Scientist: The target is a viral phospholipase A2-like domain-containing protein.

Target sequence: MPRYVPPYDSQEIHYPGFNYCGPGTDVWRRMRNKVKPMDDLDAACYQHDLVTEPRGPYTSGGSGPKLRVADRNLRDVALRLSLPGSRYRRKWAARQVAAAMEALLATGARGRGLKN

Starting minibinder: SKKNRRKFLKAQLRFVAAVRKFKKSKSNKSLRKLINEAIRLVNKRKRIIKSTKDPIEKAEFSVMLIVYSALLKFLQKEYKRKISQ

Colleague: The structures here are computed, so every effect on binding is a prediction, not a measurement.

Scientist: The first round makes K23→I and Y68→L in the binder. K23, in helix 1, rests against target A106, and Y68, in helix 3, against target A100. Evaluate the effect on predicted affinity.

Colleague: Predicted affinity falls sharply, so the starting sequence remains the working design. I23 still meets A106, but L68 has no steady partner, and binder F15 loses target A103. Leucine may be too short to replace the aromatic ring, though either edit could be responsible.

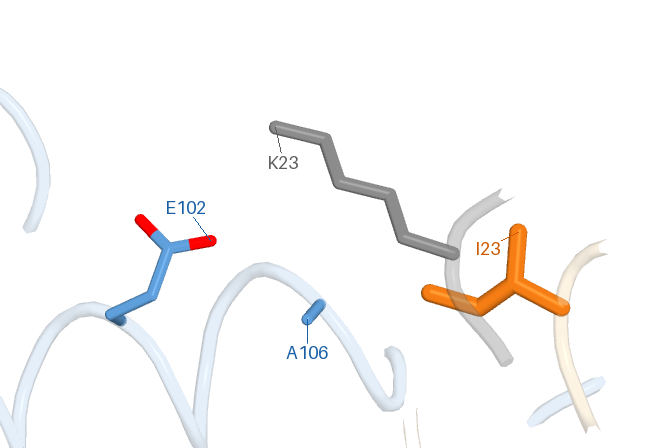
K23→I near target E102 and A106, with the old side chain gray, the new one orange and target residues blue. Dashes in these pictures mark polar contacts in a single prediction; the text follows the consensus of the predictions, so the two can differ.

Scientist: Binder I56 touches target P16, while E78 has no steady contact. Might I56→V with E78→H make a weaker binder in the predictions?

Colleague: Yes, a weaker one is predicted, and both edits are dropped. V56 still touches P16, H78 finds no lasting partner, and binder M64 loses target V97. These small changes don't clearly explain the decline.

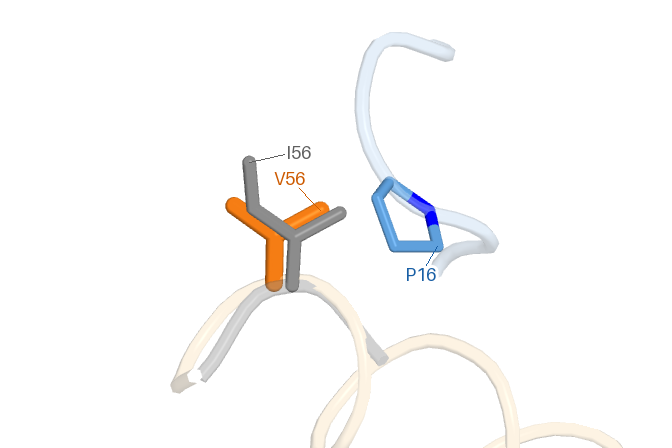
I56→V beside target P16.

Scientist: Binder K2 has no steady hold on the target, and Y68 lies against target A100. After K2→L and Y68→F, how well is it expected to bind?

Colleague: Probably better than before, so both enter the working design. F68 keeps A100, and L2 remains unengaged. Binder V67 gains target P23, and binder E60 trades a hydrogen bond to target W92 for a salt bridge with R90. A ring without the hydroxyl may suit this alanine-rich patch, though that edit isn't isolated.

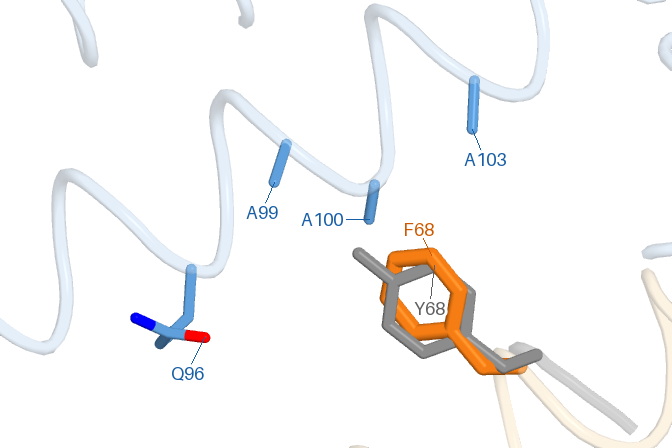
Y68→F among target Q96, A99, A100 and A103.

Scientist: Binder R6 lacks a steady contact, and L34, in helix 2, only grazes target T107. Do R6→K and L34→H leave predicted affinity unchanged?

Colleague: No, predicted affinity actually increases, and both are carried forward. K6 just brushes target W92, and H34 has no steady partner. Elsewhere in helix 1, L9 gains target W92 and V16 gains target E102 and A103, while binder F8, F15 and K23 lose their earlier packing. Perhaps the helix settles differently, making the benefit indirect.

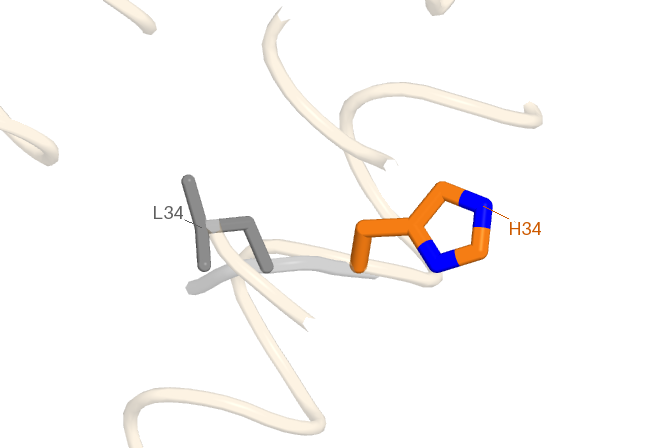
L34→H, with the old binder laid onto the new pose and no target residue close enough to draw.

Scientist: Next come F8→L and E78→S. Binder F8 now only skims target Q96, as E78 does target T107. What is the effect on computed affinity?

Colleague: None is discernible in the prediction, so the working design stands. Neither new side chain holds a contact. Binder K23 gains a hydrogen bond to the backbone of target A106, while binder Q12 loses its bond to Q96. Such shifts may offset each other.

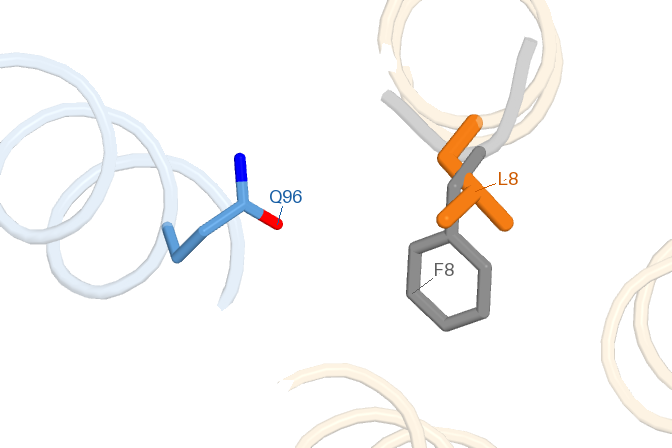
F8→L near target Q96.

Scientist: Binder R5 leans on target W92, and E60 on the target loop residues Y15 and P16. I wonder whether R5→Q with E60→R weakens predicted binding.

Colleague: Yes, it is predicted to be far weaker, and neither edit is kept. The binder can't be placed with confidence, so there are no new contacts to read. Arginine's broad guanidinium group might fit poorly beside that loop, but this round can't separate the edits.

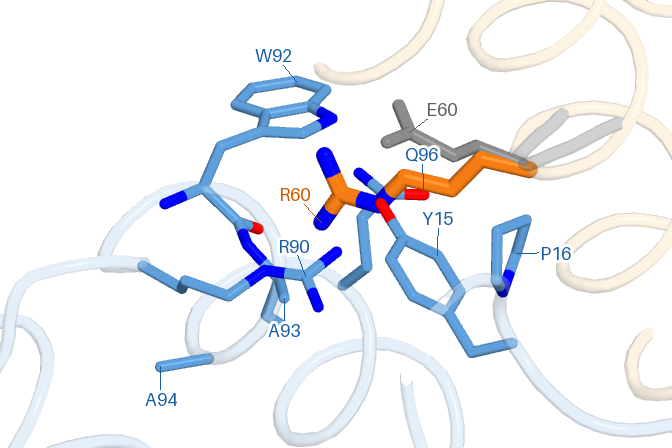
E60→R, with the variant laid onto the earlier design's pose, near target Y15, P16, R90 and W92.

Scientist: Now R5→Q is paired with F74→Q. Binder R5 meets target W92, and F74 covers target T107, G108, A109 and R112. How well is this variant expected to bind?

Colleague: Probably about as well as before, and the working design stays. Q5 still reaches W92, while Q74 retains only A109, so the ring's broad coverage seems dispensable. Since R5→Q is tolerated here, E60→R is the likelier cause of the previous loss.

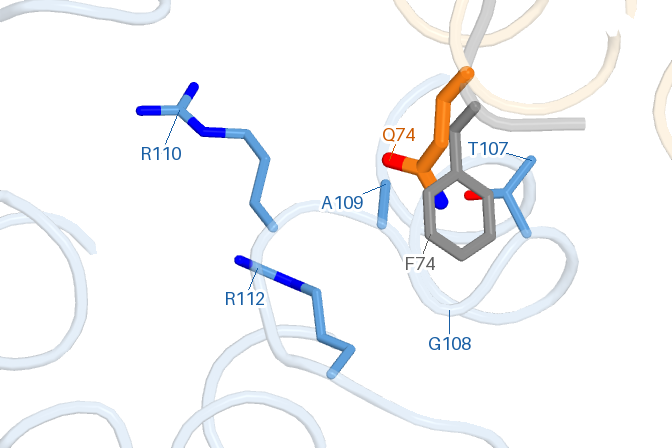
F74→Q beside target T107, G108, A109 and R112.

Scientist: Binder R20 forms a salt bridge with target E102, and V67 touches target P23. Do R20→E and V67→A leave modelled affinity intact?

Colleague: Yes, modelled affinity is intact, though neither is adopted. E20 loses the bridge and only grazes target A106, and A67 no longer holds P23. Binder K23 shifts from target T107 to A106 and L114, which may compensate. Salt bridges can also contribute little when water competes for both charges.

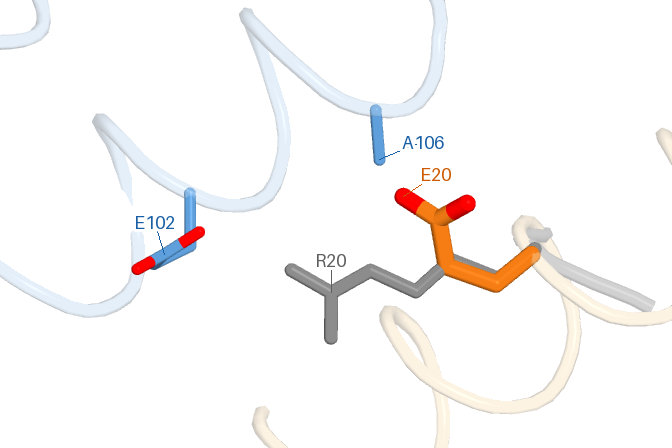
R20→E near target E102 and A106.

Scientist: Binder K6 brushes target W92, and E60 sits against target Y15 and P16. Evaluate the predicted effect of K6→R with E60→K.

Colleague: There is no discernible effect on predicted affinity, so nothing is carried forward. R6 also brushes W92, and K60 keeps both loop contacts. Positive charge is therefore tolerated at position 60, at least in this pairing. If arginine caused the earlier loss, its shape is a likelier reason than charge alone.

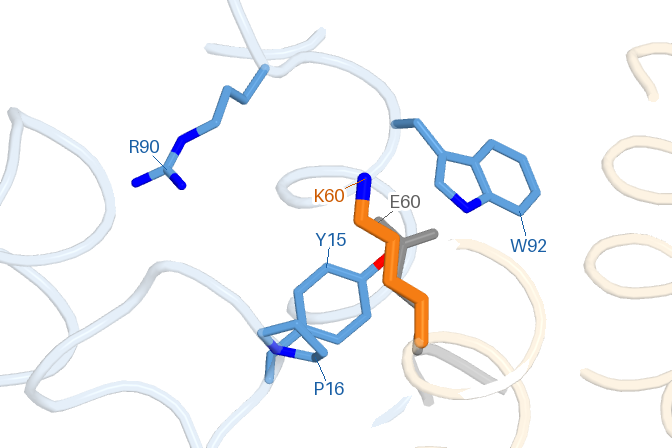
E60→K among target Y15, P16, R90 and W92.

Scientist: Binder L9 lies on target W92, and L71 nestles against target A103, L104 and T107. Can you tell me whether L9→Y with L71→V is predicted to bind more weakly?

Colleague: Not weaker, just equivalent in the prediction, and the working design is unchanged. Y9 keeps W92 and adds target R95, while the shorter V71 gives up L104. A gain at one site could be masking a loss at the other.

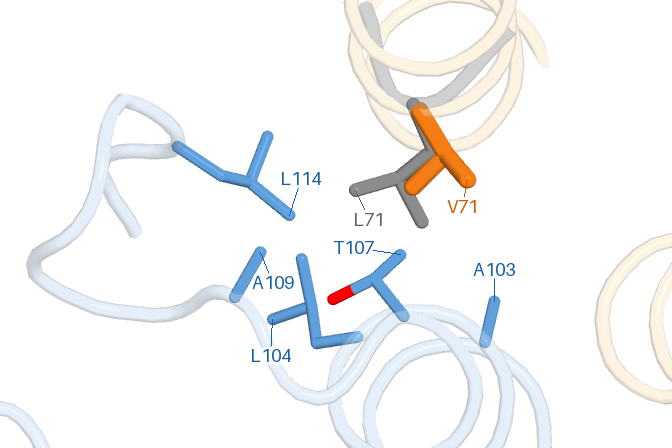
L71→V near target A103, L104 and T107.

Scientist: Binder K23 rests on target T107 and hydrogen-bonds to its backbone, while E78 hardly reaches that residue. After K23→T and E78→F, what binding is expected?

Colleague: Probably much the same as before, so both are set aside. T23 loses the bond and merely skims target A106. F78 picks up target L114, and binder F74 loses target R112. The new nonpolar contact may make up for the bond, or neither may matter much.

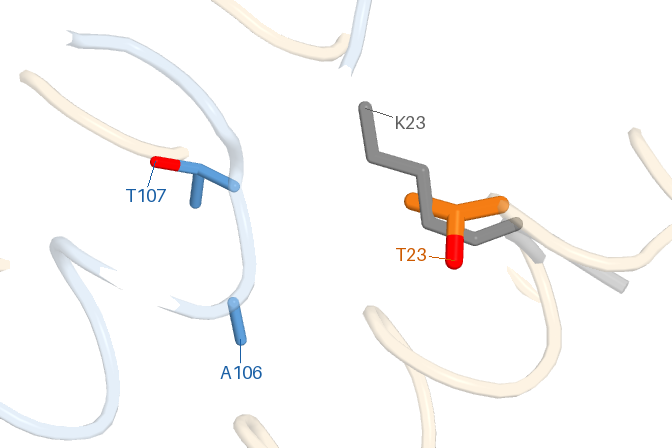
K23→T beside target A106 and T107.

Scientist: Binder Q12 hydrogen-bonds to target Q96, and I66 presses against target I13. Does predicted affinity stay intact with Q12→R and I66→M?

Colleague: No, predicted affinity drops steeply, and both are discarded. No reliable binding arrangement emerges, so contacts can't settle why. Arginine might crowd the target helix or be repelled by its R95, or flexible methionine might fit I13 less well than branched isoleucine does.

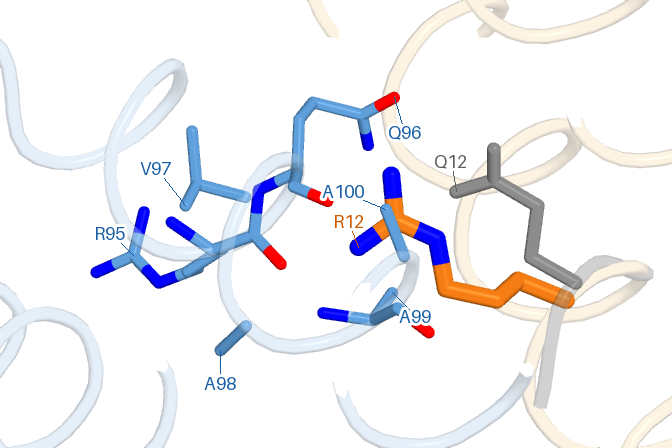
Q12→R, with the variant laid onto the earlier design's pose, near target R95, Q96, A99 and A100.

Scientist: Then take K6→L with Q12→T. Binder K6 lightly touches target W92, and Q12 has that bond to target Q96. How does computed affinity respond?

Colleague: Computed affinity shows no clear change, and the working design holds. L6 still brushes W92, while T12 loses the bond and just reaches target A99. Losing that bond alone therefore seems unlikely to explain the previous round's drop.

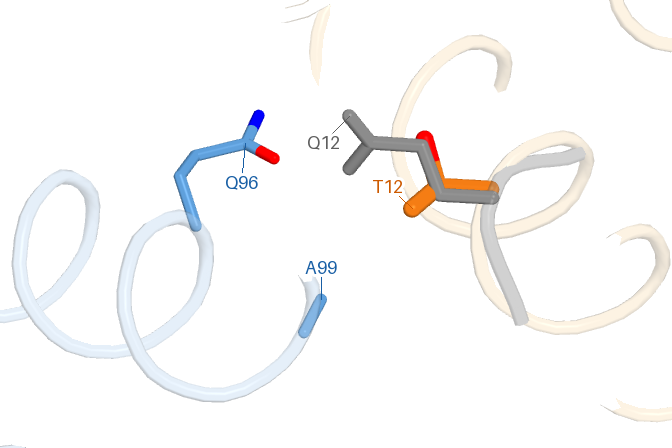
Q12→T near target Q96 and A99.

Scientist: Binder R5 contacts target W92, and F74 spans target T107, G108, A109 and R112. Would R5→Q with F74→Y be modelled as a weaker binder?

Colleague: No, it is modelled as equivalent, and neither edit is taken up. Q5 keeps W92. Y74 keeps all but R112, and binder L71 loses T107. This target loop appears to accommodate the hydroxyl without rewarding it.

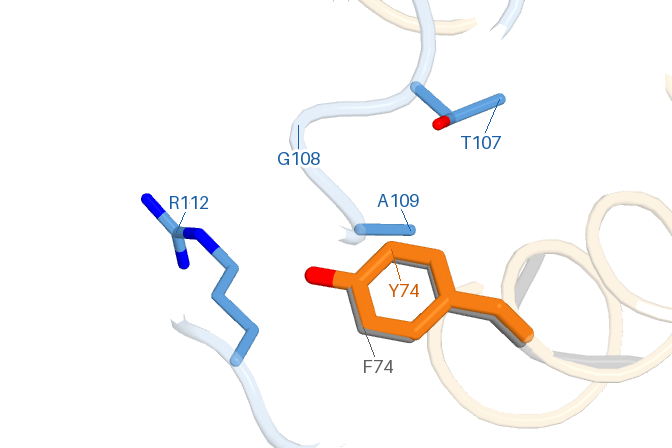
F74→Y against target T107, G108, A109 and R112.

Scientist: Binder L13 grazes target A99, and V16 sits against target E102 and A103. After L13→R and V16→S, how well is it predicted to bind?

Colleague: Probably about as well as the working design, which stays. R13 only skims target R95, and S16 hydrogen-bonds to the backbone of A103. Binder F15 regains A103, while binder Q12 and F68 lose target Q96 and A99, respectively. Serine's bond may stand in for valine's packing.

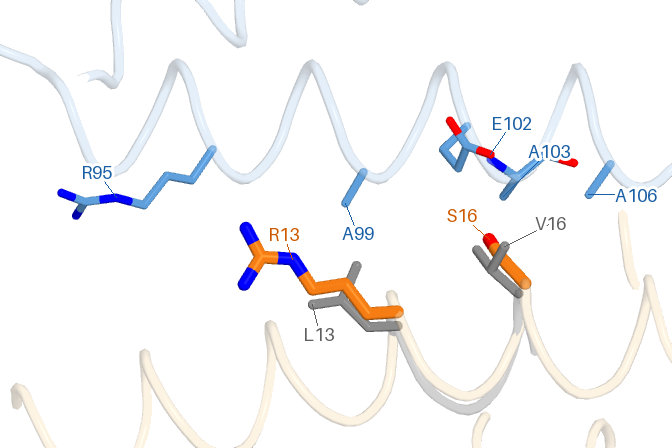
V16→S and L13→R along target R95, A99, E102, A103 and A106.

Scientist: Now R20→V accompanies F74→Y. Binder R20 pairs with target E102, and F74 lies across target T107, G108, A109 and R112. Is predicted affinity preserved?

Colleague: Yes, predicted affinity holds, and the working design is retained. V20 makes only faint contact with target A106, and Y74 keeps T107 and A109. Again the salt bridge disappears at no evident cost, suggesting it isn't essential.

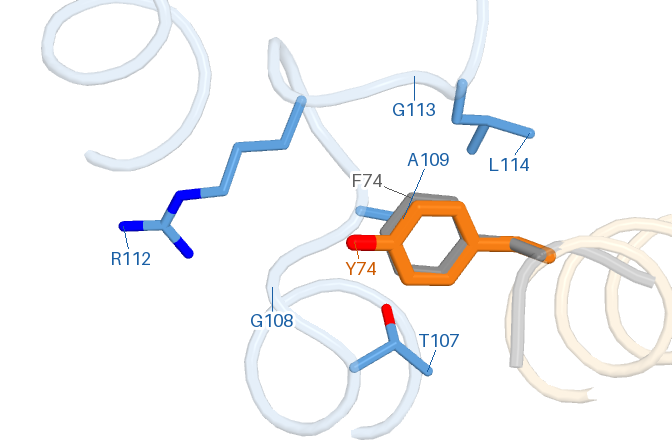
F74→Y near target T107, G108, A109, R112, G113 and L114.

Scientist: Binder L9 rests on target W92, and V67 on target P23. Evaluate the effect of L9→E with V67→A on modelled affinity.

Colleague: No discernible effect is predicted, so neither is kept. E9 stays against W92 and forms a salt bridge with target R95. A67 lets go of P23, and binder V16 loses target E102. The new charge pair may simply balance the lost packing.

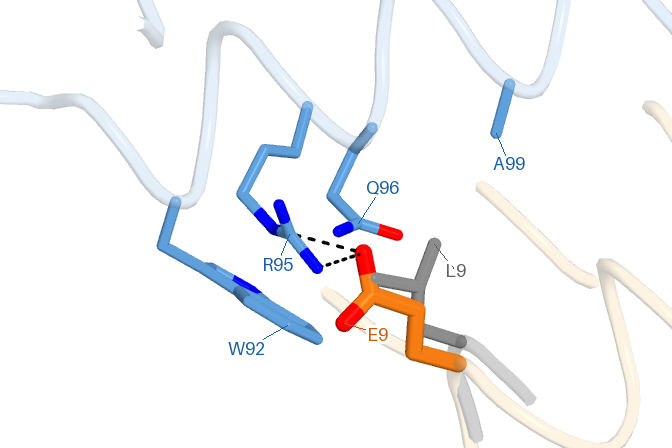
L9→E among target W92, R95, Q96 and A99.

Scientist: Which design comes out best overall?

Colleague: The working design from the fourth round, carrying K2→L, R6→K, L34→H and Y68→F. It is predicted to bind far better than the start, and its interface is modelled with confidence.

Its sequence: SLKNRKKFLKAQLRFVAAVRKFKKSKSNKSLRKHINEAIRLVNKRKRIIKSTKDPIEKAEFSVMLIVFSALLKFLQKEYKRKISQ

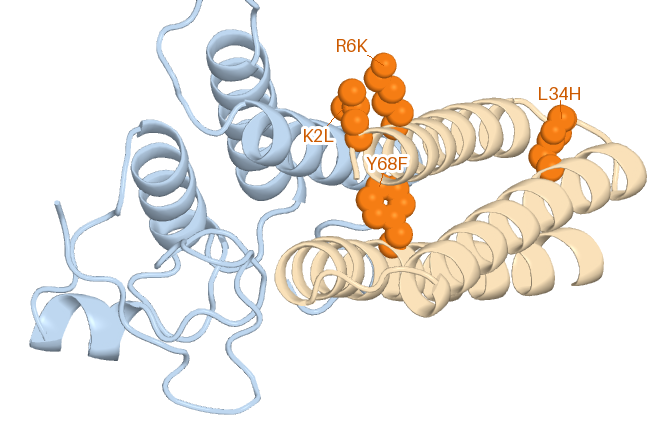
The whole final complex, with the target pale blue, the binder pale orange and side chains that differ from the start as orange spheres.

Scientist: So what does this target want from a binder?

Colleague: The predictions favor a largely nonpolar face on binder helix 3. Its F68 covers target A99, A100 and A103, flanked by binder M64 and L71, while binder V63 and I66 meet the target loop around I13. Phenylalanine looks the best of the residues tried at 68, though it arrives with another edit. Binder position 74 accepts phenylalanine, tyrosine or glutamine, and 67 and 71 tolerate smaller nonpolar side chains.

Binder helix 1 allows more variety. Positions 5 and 9 reach target W92 with quite different side chains, and 16 can meet target A103 through packing or a hydrogen bond. The polar bonds from binder Q12, R20 and K23 each appear replaceable. Back on helix 3, position 60 takes glutamate or lysine against target Y15 and P16.

The predictions most strongly disfavor Y68→L with K23→I, Q12→R with I66→M, and E60→R with R5→Q, where arginine at 60 is the likelier culprit. I56→V with E78→H carries a smaller predicted cost. Because the edits all come in pairs, preferences at single positions remain inferences.